# Editing a minibinder against ribosomal protein uL22

The target is uL22, a protein of the large ribosomal subunit, from Eubacteriales. Its site is mostly helical, with a short loop, and mixes positively charged side chains with hydrophobic ones.

Target sequence: MEVYNSKHTKSRKPALLTKAQKKELGIGKDQGKAVLRYARISPRKVKIVMDLIKNKPIDEAYAILRYTPKAASEILFKLLKSAEANATNNNGLNRDNLYVADGFANPGPTLKRVMPRAQGRAYRIRKRTSHITIVVKEKN

Starting binder, 64 residues: SEVERLLERLRELAIMSGDPEDYQIWLELYEKYEYFKDKSEKVVKYLKEITRAFVEQLKKELAQ

Structure prediction before any mutation:
Amino acid sequence: MEVYNSKHTKSRKPALLTKAQKKELGIGKDQGKAVLRYARISPRKVKIVMDLIKNKPIDEAYAILRYTPKAASEILFKLLKSAEANATNNNGLNRDNLYVADGFANPGPTLKRVMPRAQGRAYRIRKRTSHITIVVKEKN
Amino acid sequence: SEVERLLERLRELAIMSGDPEDYQIWLELYEKYEYFKDKSEKVVKYLKEITRAFVEQLKKELAQ
Repeated sequence: MEVYNSKHTKSRKPALLTKAQKKELGIGKDQGKAVLRYARISPRKVKIVMDLIKNKPIDEAYAILRYTPKAASEILFKLLKSAEANATNNNGLNRDNLYVADGFANPGPTLKRVMPRAQGRAYRIRKRTSHITIVVKEKN
Repeated sequence: SEVERLLERLRELAIMSGDPEDYQIWLELYEKYEYFKDKSEKVVKYLKEITRAFVEQLKKELAQ
């Protein structure tokens, strides 16, 4: 699974550094964000589970994902781990205060597979995909 | 029990949807519930909320 490392910051403006320097030094980074494009899961199933974990502390979100059937939860578990890592390792946030601040899935392409049959009738299998985003932030 | 009612509702909705993945979702939730119902009230609470979410979504899809 390839996960976008997204750096998003709330701007704090000490006057001495350029915007690029502030981003490189992590100034104003107040979240962890992870994005997965072209995930082989329907947006419907992602939305069900995302709504359960949104606004929860990340440890509670992990618990919910653990007990959610694998078809709906496995990708989200991995993506949440990536968002957590971006928040803690890259942006210096305290893991104990992280919660799922936002999460959503947009439809990706529908993958179509044609299986020929002996009687000449084509059989099509549709596989839906999603572009999924999770954002974690520190709770105040 | 409310979680048992939700699981039976989910089973019925999954059968009506005709999607084998929905039936598999019910089956996994049912098996976890049967294992944890006498072992962990916290896990049963999670299973209830998860089951309710799937019931509500399938109800919407099957209603129109």

The target's Arg44 and Lys45 supply positive charge, while its Ile48, Leu52, Ile64, Tyr67 and loop residue Pro69 offer surface to pack against. The binder meets them with helices 2 and 3.

All structures and outcomes here come from computing and comparing predicted complexes, and none is measured. Each trial edits the best binder so far, called the reference, and an edit is carried forward only where stated.

## 1. Leu29Trp + Val43Met

Would you expect Leu29Trp + Val43Met to loosen this binder's hold on the target?

Prediction: Yes, it loosens greatly. In the reference, Leu29 on helix 2 rests on the target's Pro69, and Val43 on helix 3 meets its Tyr67. The variant has no reliable bound arrangement. Both replacements are larger, so crowding is plausible, though either could be responsible.

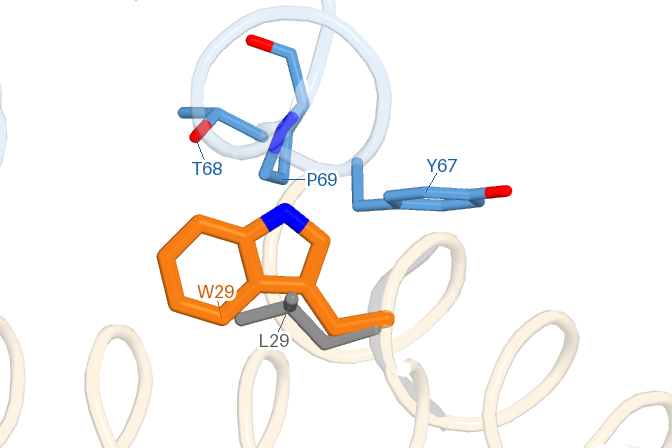
Leu29Trp overlaid on the reference pose, with the old side chain gray, the new one orange and target Tyr67, Thr68 and Pro69 blue. These views use one predicted model apiece and draw its polar contacts as dashes; the text counts only contacts that most of the models share.

## 2. Leu47Lys

Does Leu47Lys weaken binding?

Prediction: Yes, severely. Leu47 on helix 3 only grazes the target's Tyr67, yet with lysine the binder's placement becomes uncertain. So faint a contact hardly explains the loss; the charge may disturb packing between the binder's own helices.

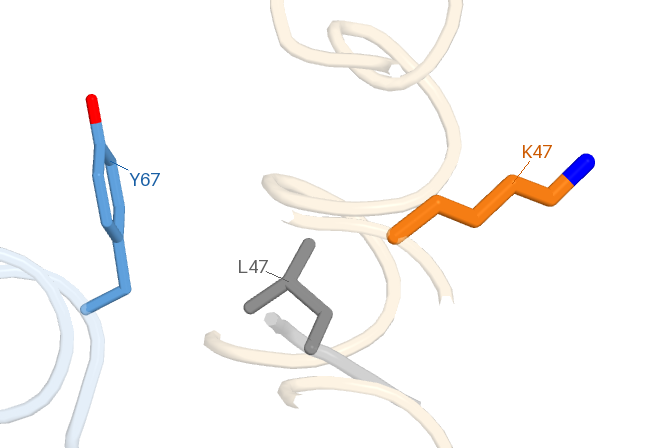
Leu47Lys overlaid on the reference pose, beside target Tyr67.

## 3. Glu28Ile + Val43Phe

Does Glu28Ile + Val43Phe retain, exceed or fall short of the reference's binding?

Prediction: It falls far short. Glu28 on helix 2 lies against the target's Pro69 and hydrogen-bonds to the backbone of its Lys70. An isoleucine side chain cannot make that bond, and phenylalanine at 43 may be too bulky beside the target's Tyr67. Either might explain why no convincing complex emerges.

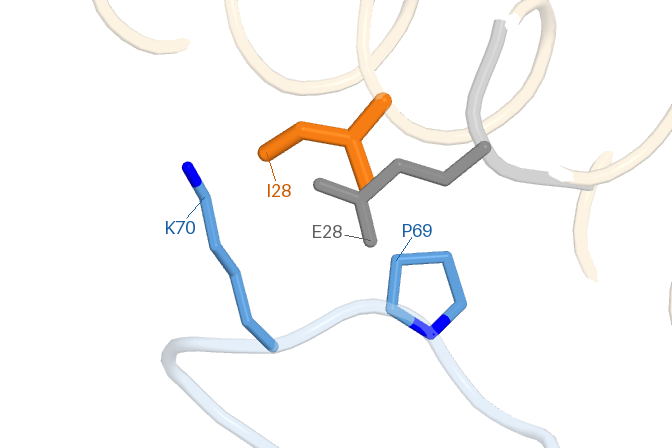
Glu28Ile with target Pro69 and Lys70.

## 4. Tyr46Leu

What would you expect if Tyr46Leu were applied to the binder?

Prediction: Weaker binding, likely. Tyr46 on helix 3 spans the target's Glu60, Ala63, Ile64 and Tyr67, whereas leucine only brushes the last three. The binder's Glu49 gains contact with target Leu52, and its Phe54 with target Thr68 and Ala72, without making up the loss. The aromatic ring's reach seems to matter.

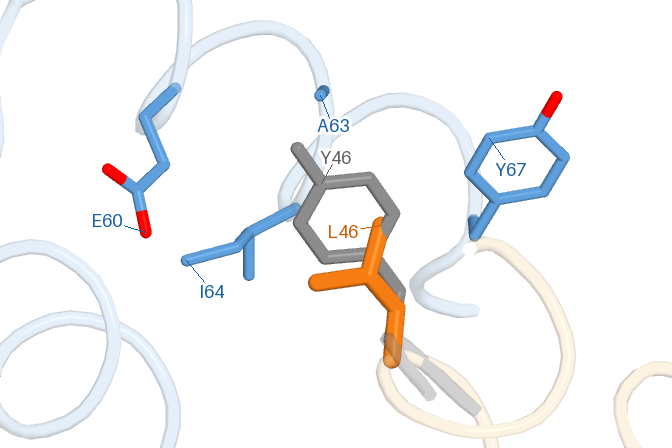
Tyr46Leu with target Glu60, Ala63, Ile64 and Tyr67.

## 5. Ile50Leu

What's the binding outcome of Ile50Leu?

Prediction: A large reduction. Ile50 on helix 3 nestles among the target's Leu52, Ile64, Tyr67 and Thr68. Leucine has the same size but branches one carbon farther from the backbone, and with it the binder no longer docks dependably. This suggests that shape matters here as well as hydrophobicity.

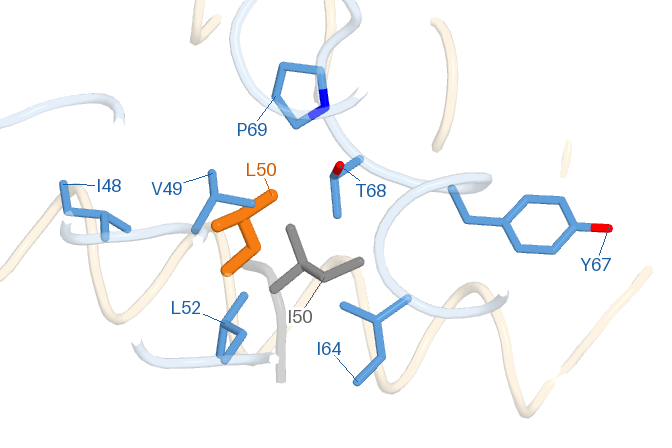
Ile50Leu among target residues including Leu52, Ile64, Tyr67 and Thr68.

## 6. Lys32Ala

Hypothetically, would Lys32Ala make this binder worse at binding the target or better?

Prediction: Much worse. Lys32 on helix 2 lies against the target's Tyr67, while alanine keeps no consistent contact. Lysine's long hydrocarbon stem can cover an aromatic ring, and a lone methyl group probably cannot reach it.

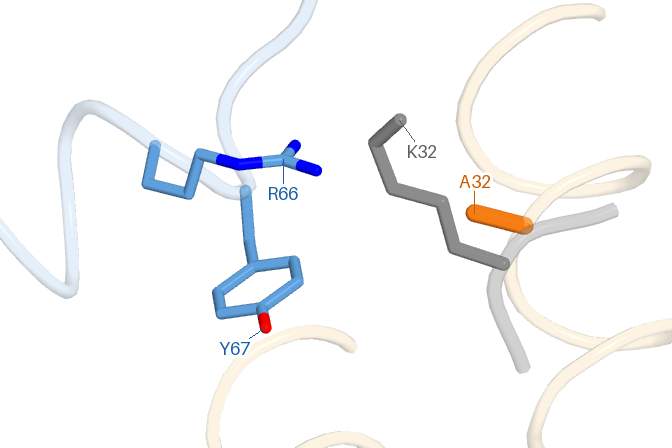
Lys32Ala with target Arg66 and Tyr67.

## 7. Glu21Ala + Glu61Tyr

Would you expect Glu21Ala + Glu61Tyr to loosen the binder's hold?

Prediction: Yes, by a wide margin. Glu21 on helix 2 forms a salt bridge with the target's Lys45 and touches its Ala71, while Glu61 on helix 3 pairs with its Arg44. The variant finds no clear position. Removing both negative charges from this basic patch is a likely cause, but their shares cannot be separated.

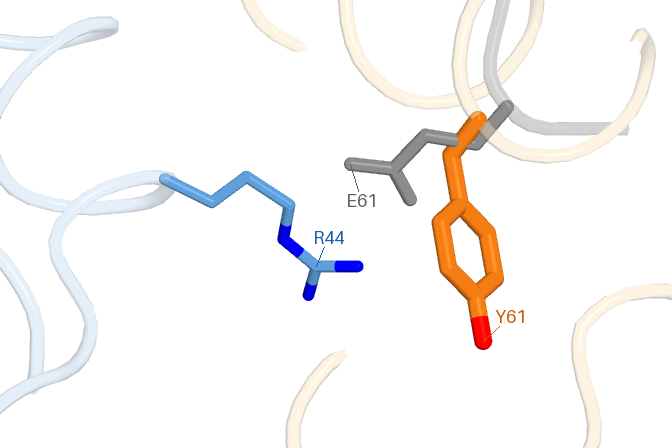
Glu61Tyr overlaid on the reference pose, beside target Arg44.

## 8. Glu21Tyr + Glu28Leu

Does Glu21Tyr + Glu28Leu weaken binding?

Prediction: Yes, sharply. Tyrosine cannot replace Glu21's salt bridge to the target's Lys45, nor can leucine replace Glu28's hydrogen bond to its Lys70 backbone. The modelled complex is unreliable, perhaps because helix 2 needs at least one of these polar anchors.

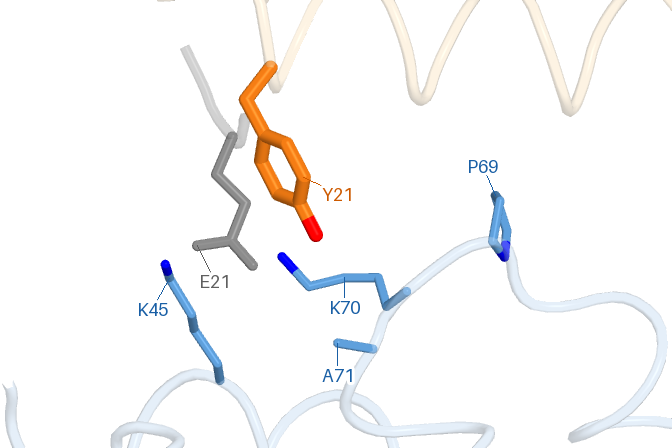
Glu21Tyr with target Lys45, Pro69, Lys70 and Ala71.

## 9. Phe36Tyr

Does Phe36Tyr retain, exceed or fall short of the reference's binding?

Prediction: It exceeds it. At this helix 2 position, either ring sits against the target's Tyr67, so the contacts do not explain the gain. The added hydroxyl may suit a partly exposed location. Phe36Tyr is carried forward into the reference.

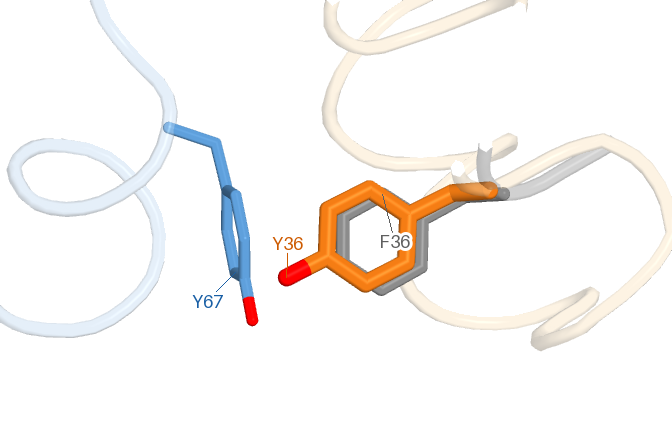
Phe36Tyr beside target Tyr67.

## 10. Glu61Arg

What would you expect if Glu61Arg were applied?

Prediction: Much weaker binding, probably. Glu61 leans on the target's Arg44 and forms a salt bridge with it. Arginine reverses the charge, and the bound position becomes doubtful, consistent with an attraction turning into repulsion.

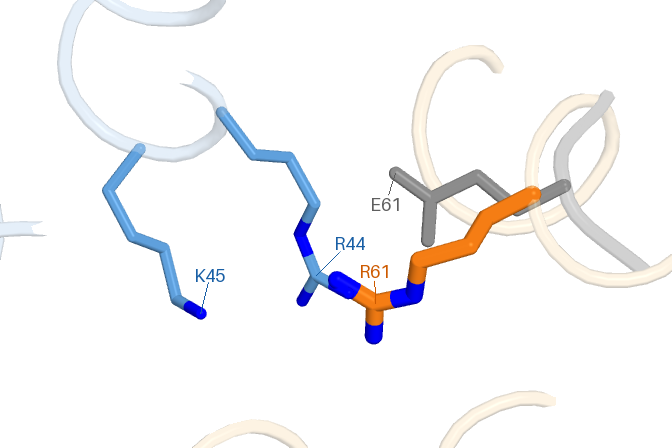
Glu61Arg overlaid on the reference pose, with target Arg44 and Lys45.

## 11. Lys32Leu + Glu61Asp

What's the binding outcome of Lys32Leu + Glu61Asp?

Prediction: A steep reduction, with no trustworthy complex. Leucine shortens and neutralizes the side chain that meets the target's Tyr67. Aspartate keeps the charge facing the target's Arg44 but is a carbon shorter than glutamate. Lost reach at either position could be the cause.

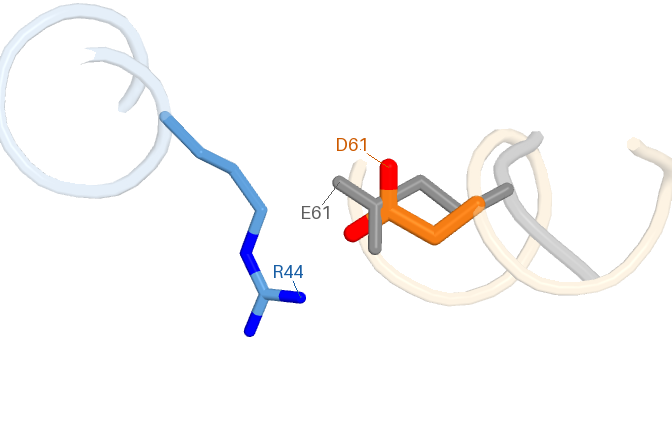
Glu61Asp overlaid on the reference pose, beside target Arg44.

## 12. Lys45Arg

Hypothetically, would Lys45Arg make the binder worse or better?

Prediction: Neither, to any clear degree. This is the binder's own Lys45, on helix 3, and neither it nor arginine stays in touch with the target. Keeping the same charge away from the interface plausibly changes little. The reference keeps lysine.

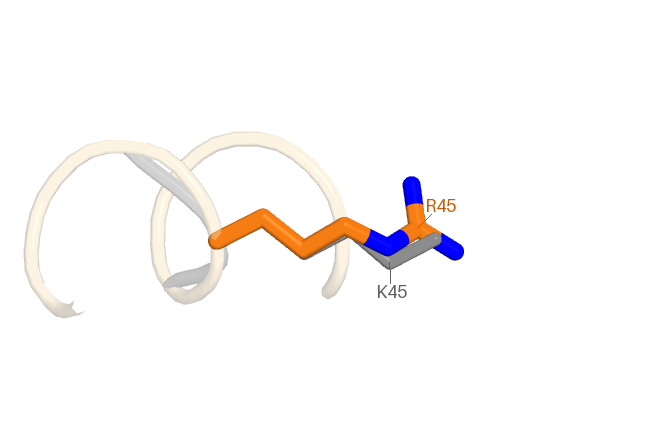
Lys45Arg on the binder, with no target residue close enough to draw.

## 13. Lys32Arg + Val43Ile

Would you expect Lys32Arg + Val43Ile to loosen the binder's hold?

Prediction: Yes, it loosens. Both new side chains still meet the target's Tyr67, and Arg32 adds hydrogen bonds to the target backbone at Tyr67 and Thr68. However, the binder's Tyr46 loses its contact with that tyrosine. The larger residues may disturb the shared packing more than the new bonds repay.

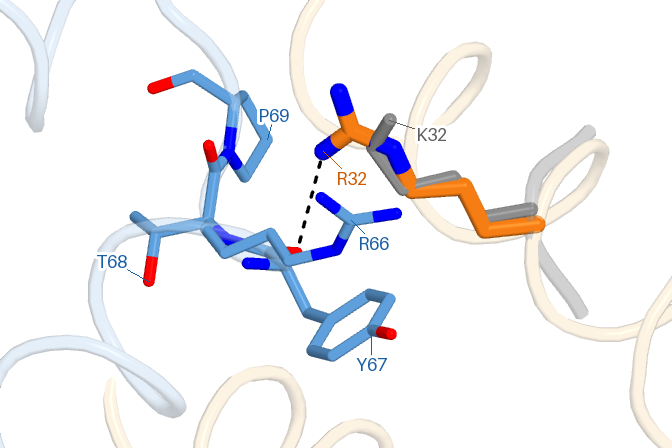
Lys32Arg with target Arg66, Tyr67, Thr68 and Pro69.

## 14. Lys32Gly + Gln57Asp

Does Lys32Gly + Gln57Asp weaken binding?

Prediction: Yes, greatly. In the reference, Lys32 contacts the target's Tyr67, and Gln57 on helix 3 contacts its Arg44 and Ile48. The variant cannot be placed with any certainty. Glycine removes the side chain and tends to destabilize helices, so given trial 6 it is the likelier cause, though this pair does not isolate it.

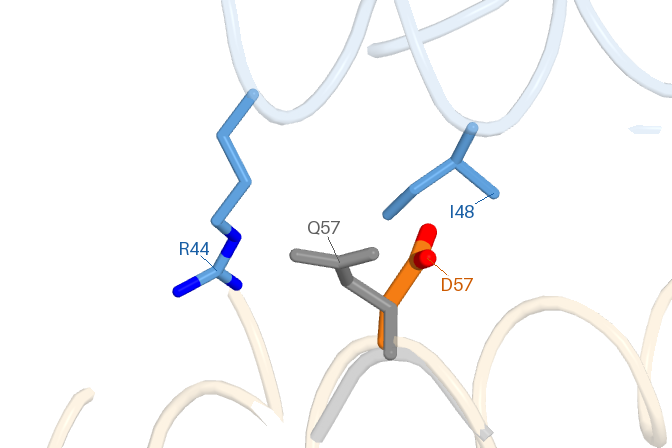
Gln57Asp overlaid on the reference pose, with target Arg44 and Ile48.

## 15. Glu49Met + Gln57Asp

Does Glu49Met + Gln57Asp retain, exceed or fall short of the reference's binding?

Prediction: It exceeds it. On helix 3, Glu49 only skims the target's Leu52, while methionine settles against both Leu52 and Ile64, a hydrophobic match. Asp57 keeps glutamine's contacts with the target's Arg44 and Ile48 and adds a salt bridge to that arginine.

Either edit may contribute, and both are carried forward. Since aspartate is accepted here, glycine looks more suspect in trial 14.

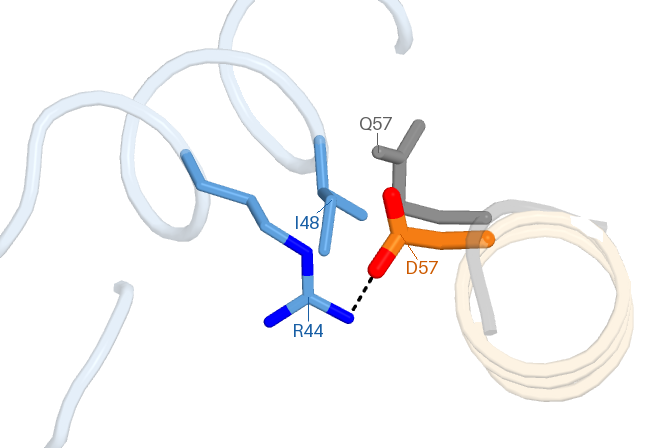
Gln57Asp with target Arg44 and Ile48.

## 16. Ala53Tyr + Phe54Met

What would you expect if Ala53Tyr + Phe54Met were applied?

Prediction: Far weaker binding, likely. On helix 3, the small Ala53 faces the target's Leu52, and Phe54 rests on its Ile48. No credible docking remains after the edits. Tyrosine may not fit in alanine's space, or flexible methionine may be a poor substitute for a flat ring.

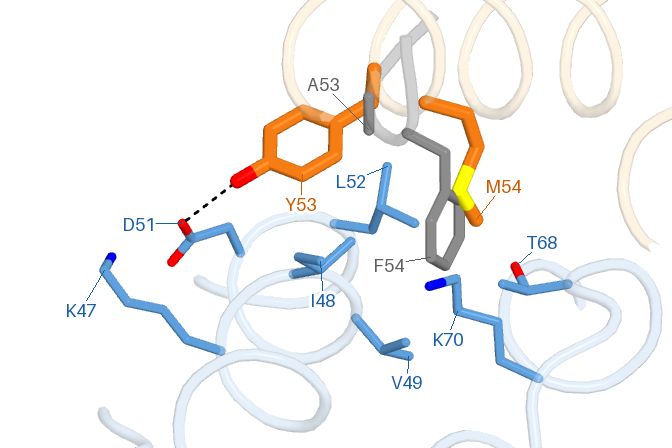
Ala53Tyr + Phe54Met with target residues including Ile48, Leu52 and Thr68.

## 17. Glu21Trp + Asp22Asn

What's the binding outcome of Glu21Trp + Asp22Asn?

Prediction: A large reduction. In this reference, Glu21 touches the target's Lys45 and Ala71, and its helix 2 neighbor Asp22 forms a salt bridge with that lysine. The edits remove both charges and add a bulky ring. Either change could explain the poorly defined complex.

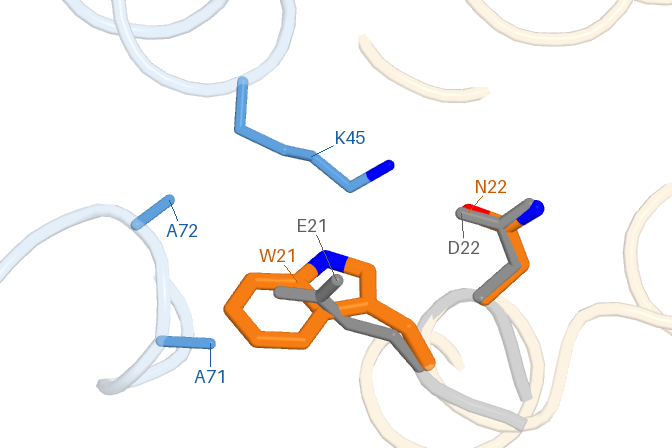
Glu21Trp + Asp22Asn overlaid on the reference pose, with target Lys45, Ala71 and Ala72.

## 18. Ile25Tyr + Lys59Glu

Hypothetically, would Ile25Tyr + Lys59Glu make the binder worse or better?

Prediction: Better. On helix 2, Tyr25 keeps isoleucine's contacts with the target's Lys45 and Pro69 and extends to its Ala71 and Ala72, although the binder's Glu21 stops packing against that lysine. Position 59 on helix 3 has no lasting target contact before or after.

The ring's wider coverage is the more visible explanation, but extra negative charge could also help against a basic target. Both edits are carried forward.

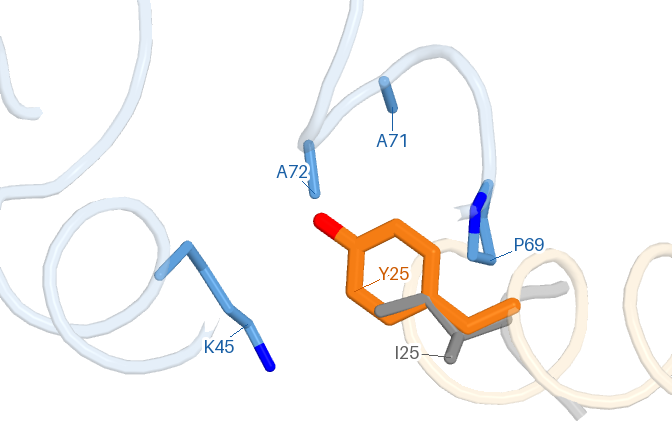
Ile25Tyr with target Lys45, Pro69, Ala71 and Ala72.

## 19. Asp22Trp + Ile50His

Would you expect Asp22Trp + Ile50His to loosen the binder's hold?

Prediction: Yes, drastically. Tryptophan gives up Asp22's salt bridge to the target's Lys45, and histidine puts a polar ring where Ile50 meets the target's Leu52, Ile64, Tyr67 and Thr68. The binder has no dependable placement, and either edit might be enough to cause that.

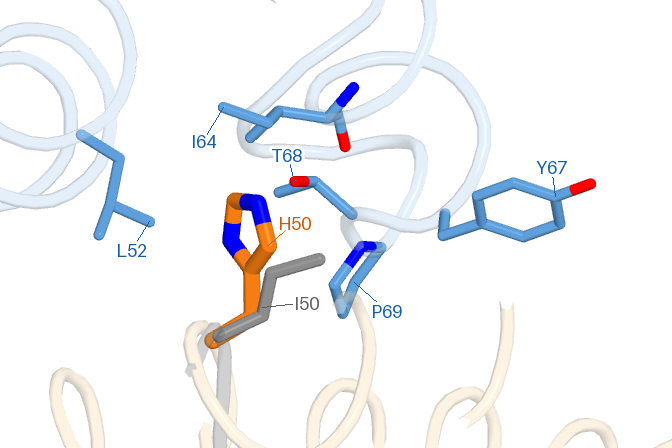
Ile50His overlaid on the reference pose, with target Leu52, Ile64, Tyr67, Thr68 and Pro69.

## Which design ranks highest?

The best is the variant from trial 18, carrying Ile25Tyr + Phe36Tyr + Glu49Met + Gln57Asp + Lys59Glu. Its predicted binding is far better than the starting binder's, and its interface is modelled with confidence.

Final sequence: SEVERLLERLRELAIMSGDPEDYQYWLELYEKYEYYKDKSEKVVKYLKMITRAFVEDLEKELAQ

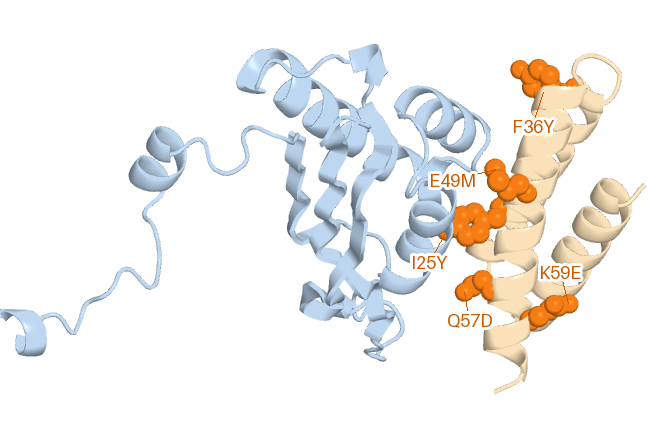
The whole final complex, with the target pale blue, the binder pale orange and side chains that differ from the start as orange spheres.

## What does this target want from a binder?

The predictions favor acidic side chains facing the basic patch: binder Asp22 against target Lys45, and binder Asp57 and Glu61 against target Arg44.

They also favor closely fitted hydrophobic packing along helix 3. The binder's Met49, Ile50, small Ala53 and aromatic Phe54 cover the target's Ile48, Leu52 and Ile64. Single edits support isoleucine at 50 and tyrosine at 46, each over leucine.

Around the target's Tyr67, the preferred binder has a long Lys32, an aromatic Tyr36 and a compact Val43, alongside Tyr46. The target's Pro69 is met by the binder's broad Tyr25, Leu29 and Glu28, which also hydrogen-bonds to the target backbone.

The predictions argue against a positive charge at binder position 61, lysine at 47 and trimming the side chain at 32. On the less certain evidence of paired edits, they also disfavor extra bulk at 29, 43 or 53 and loss of the acids at 21, 22 or 28.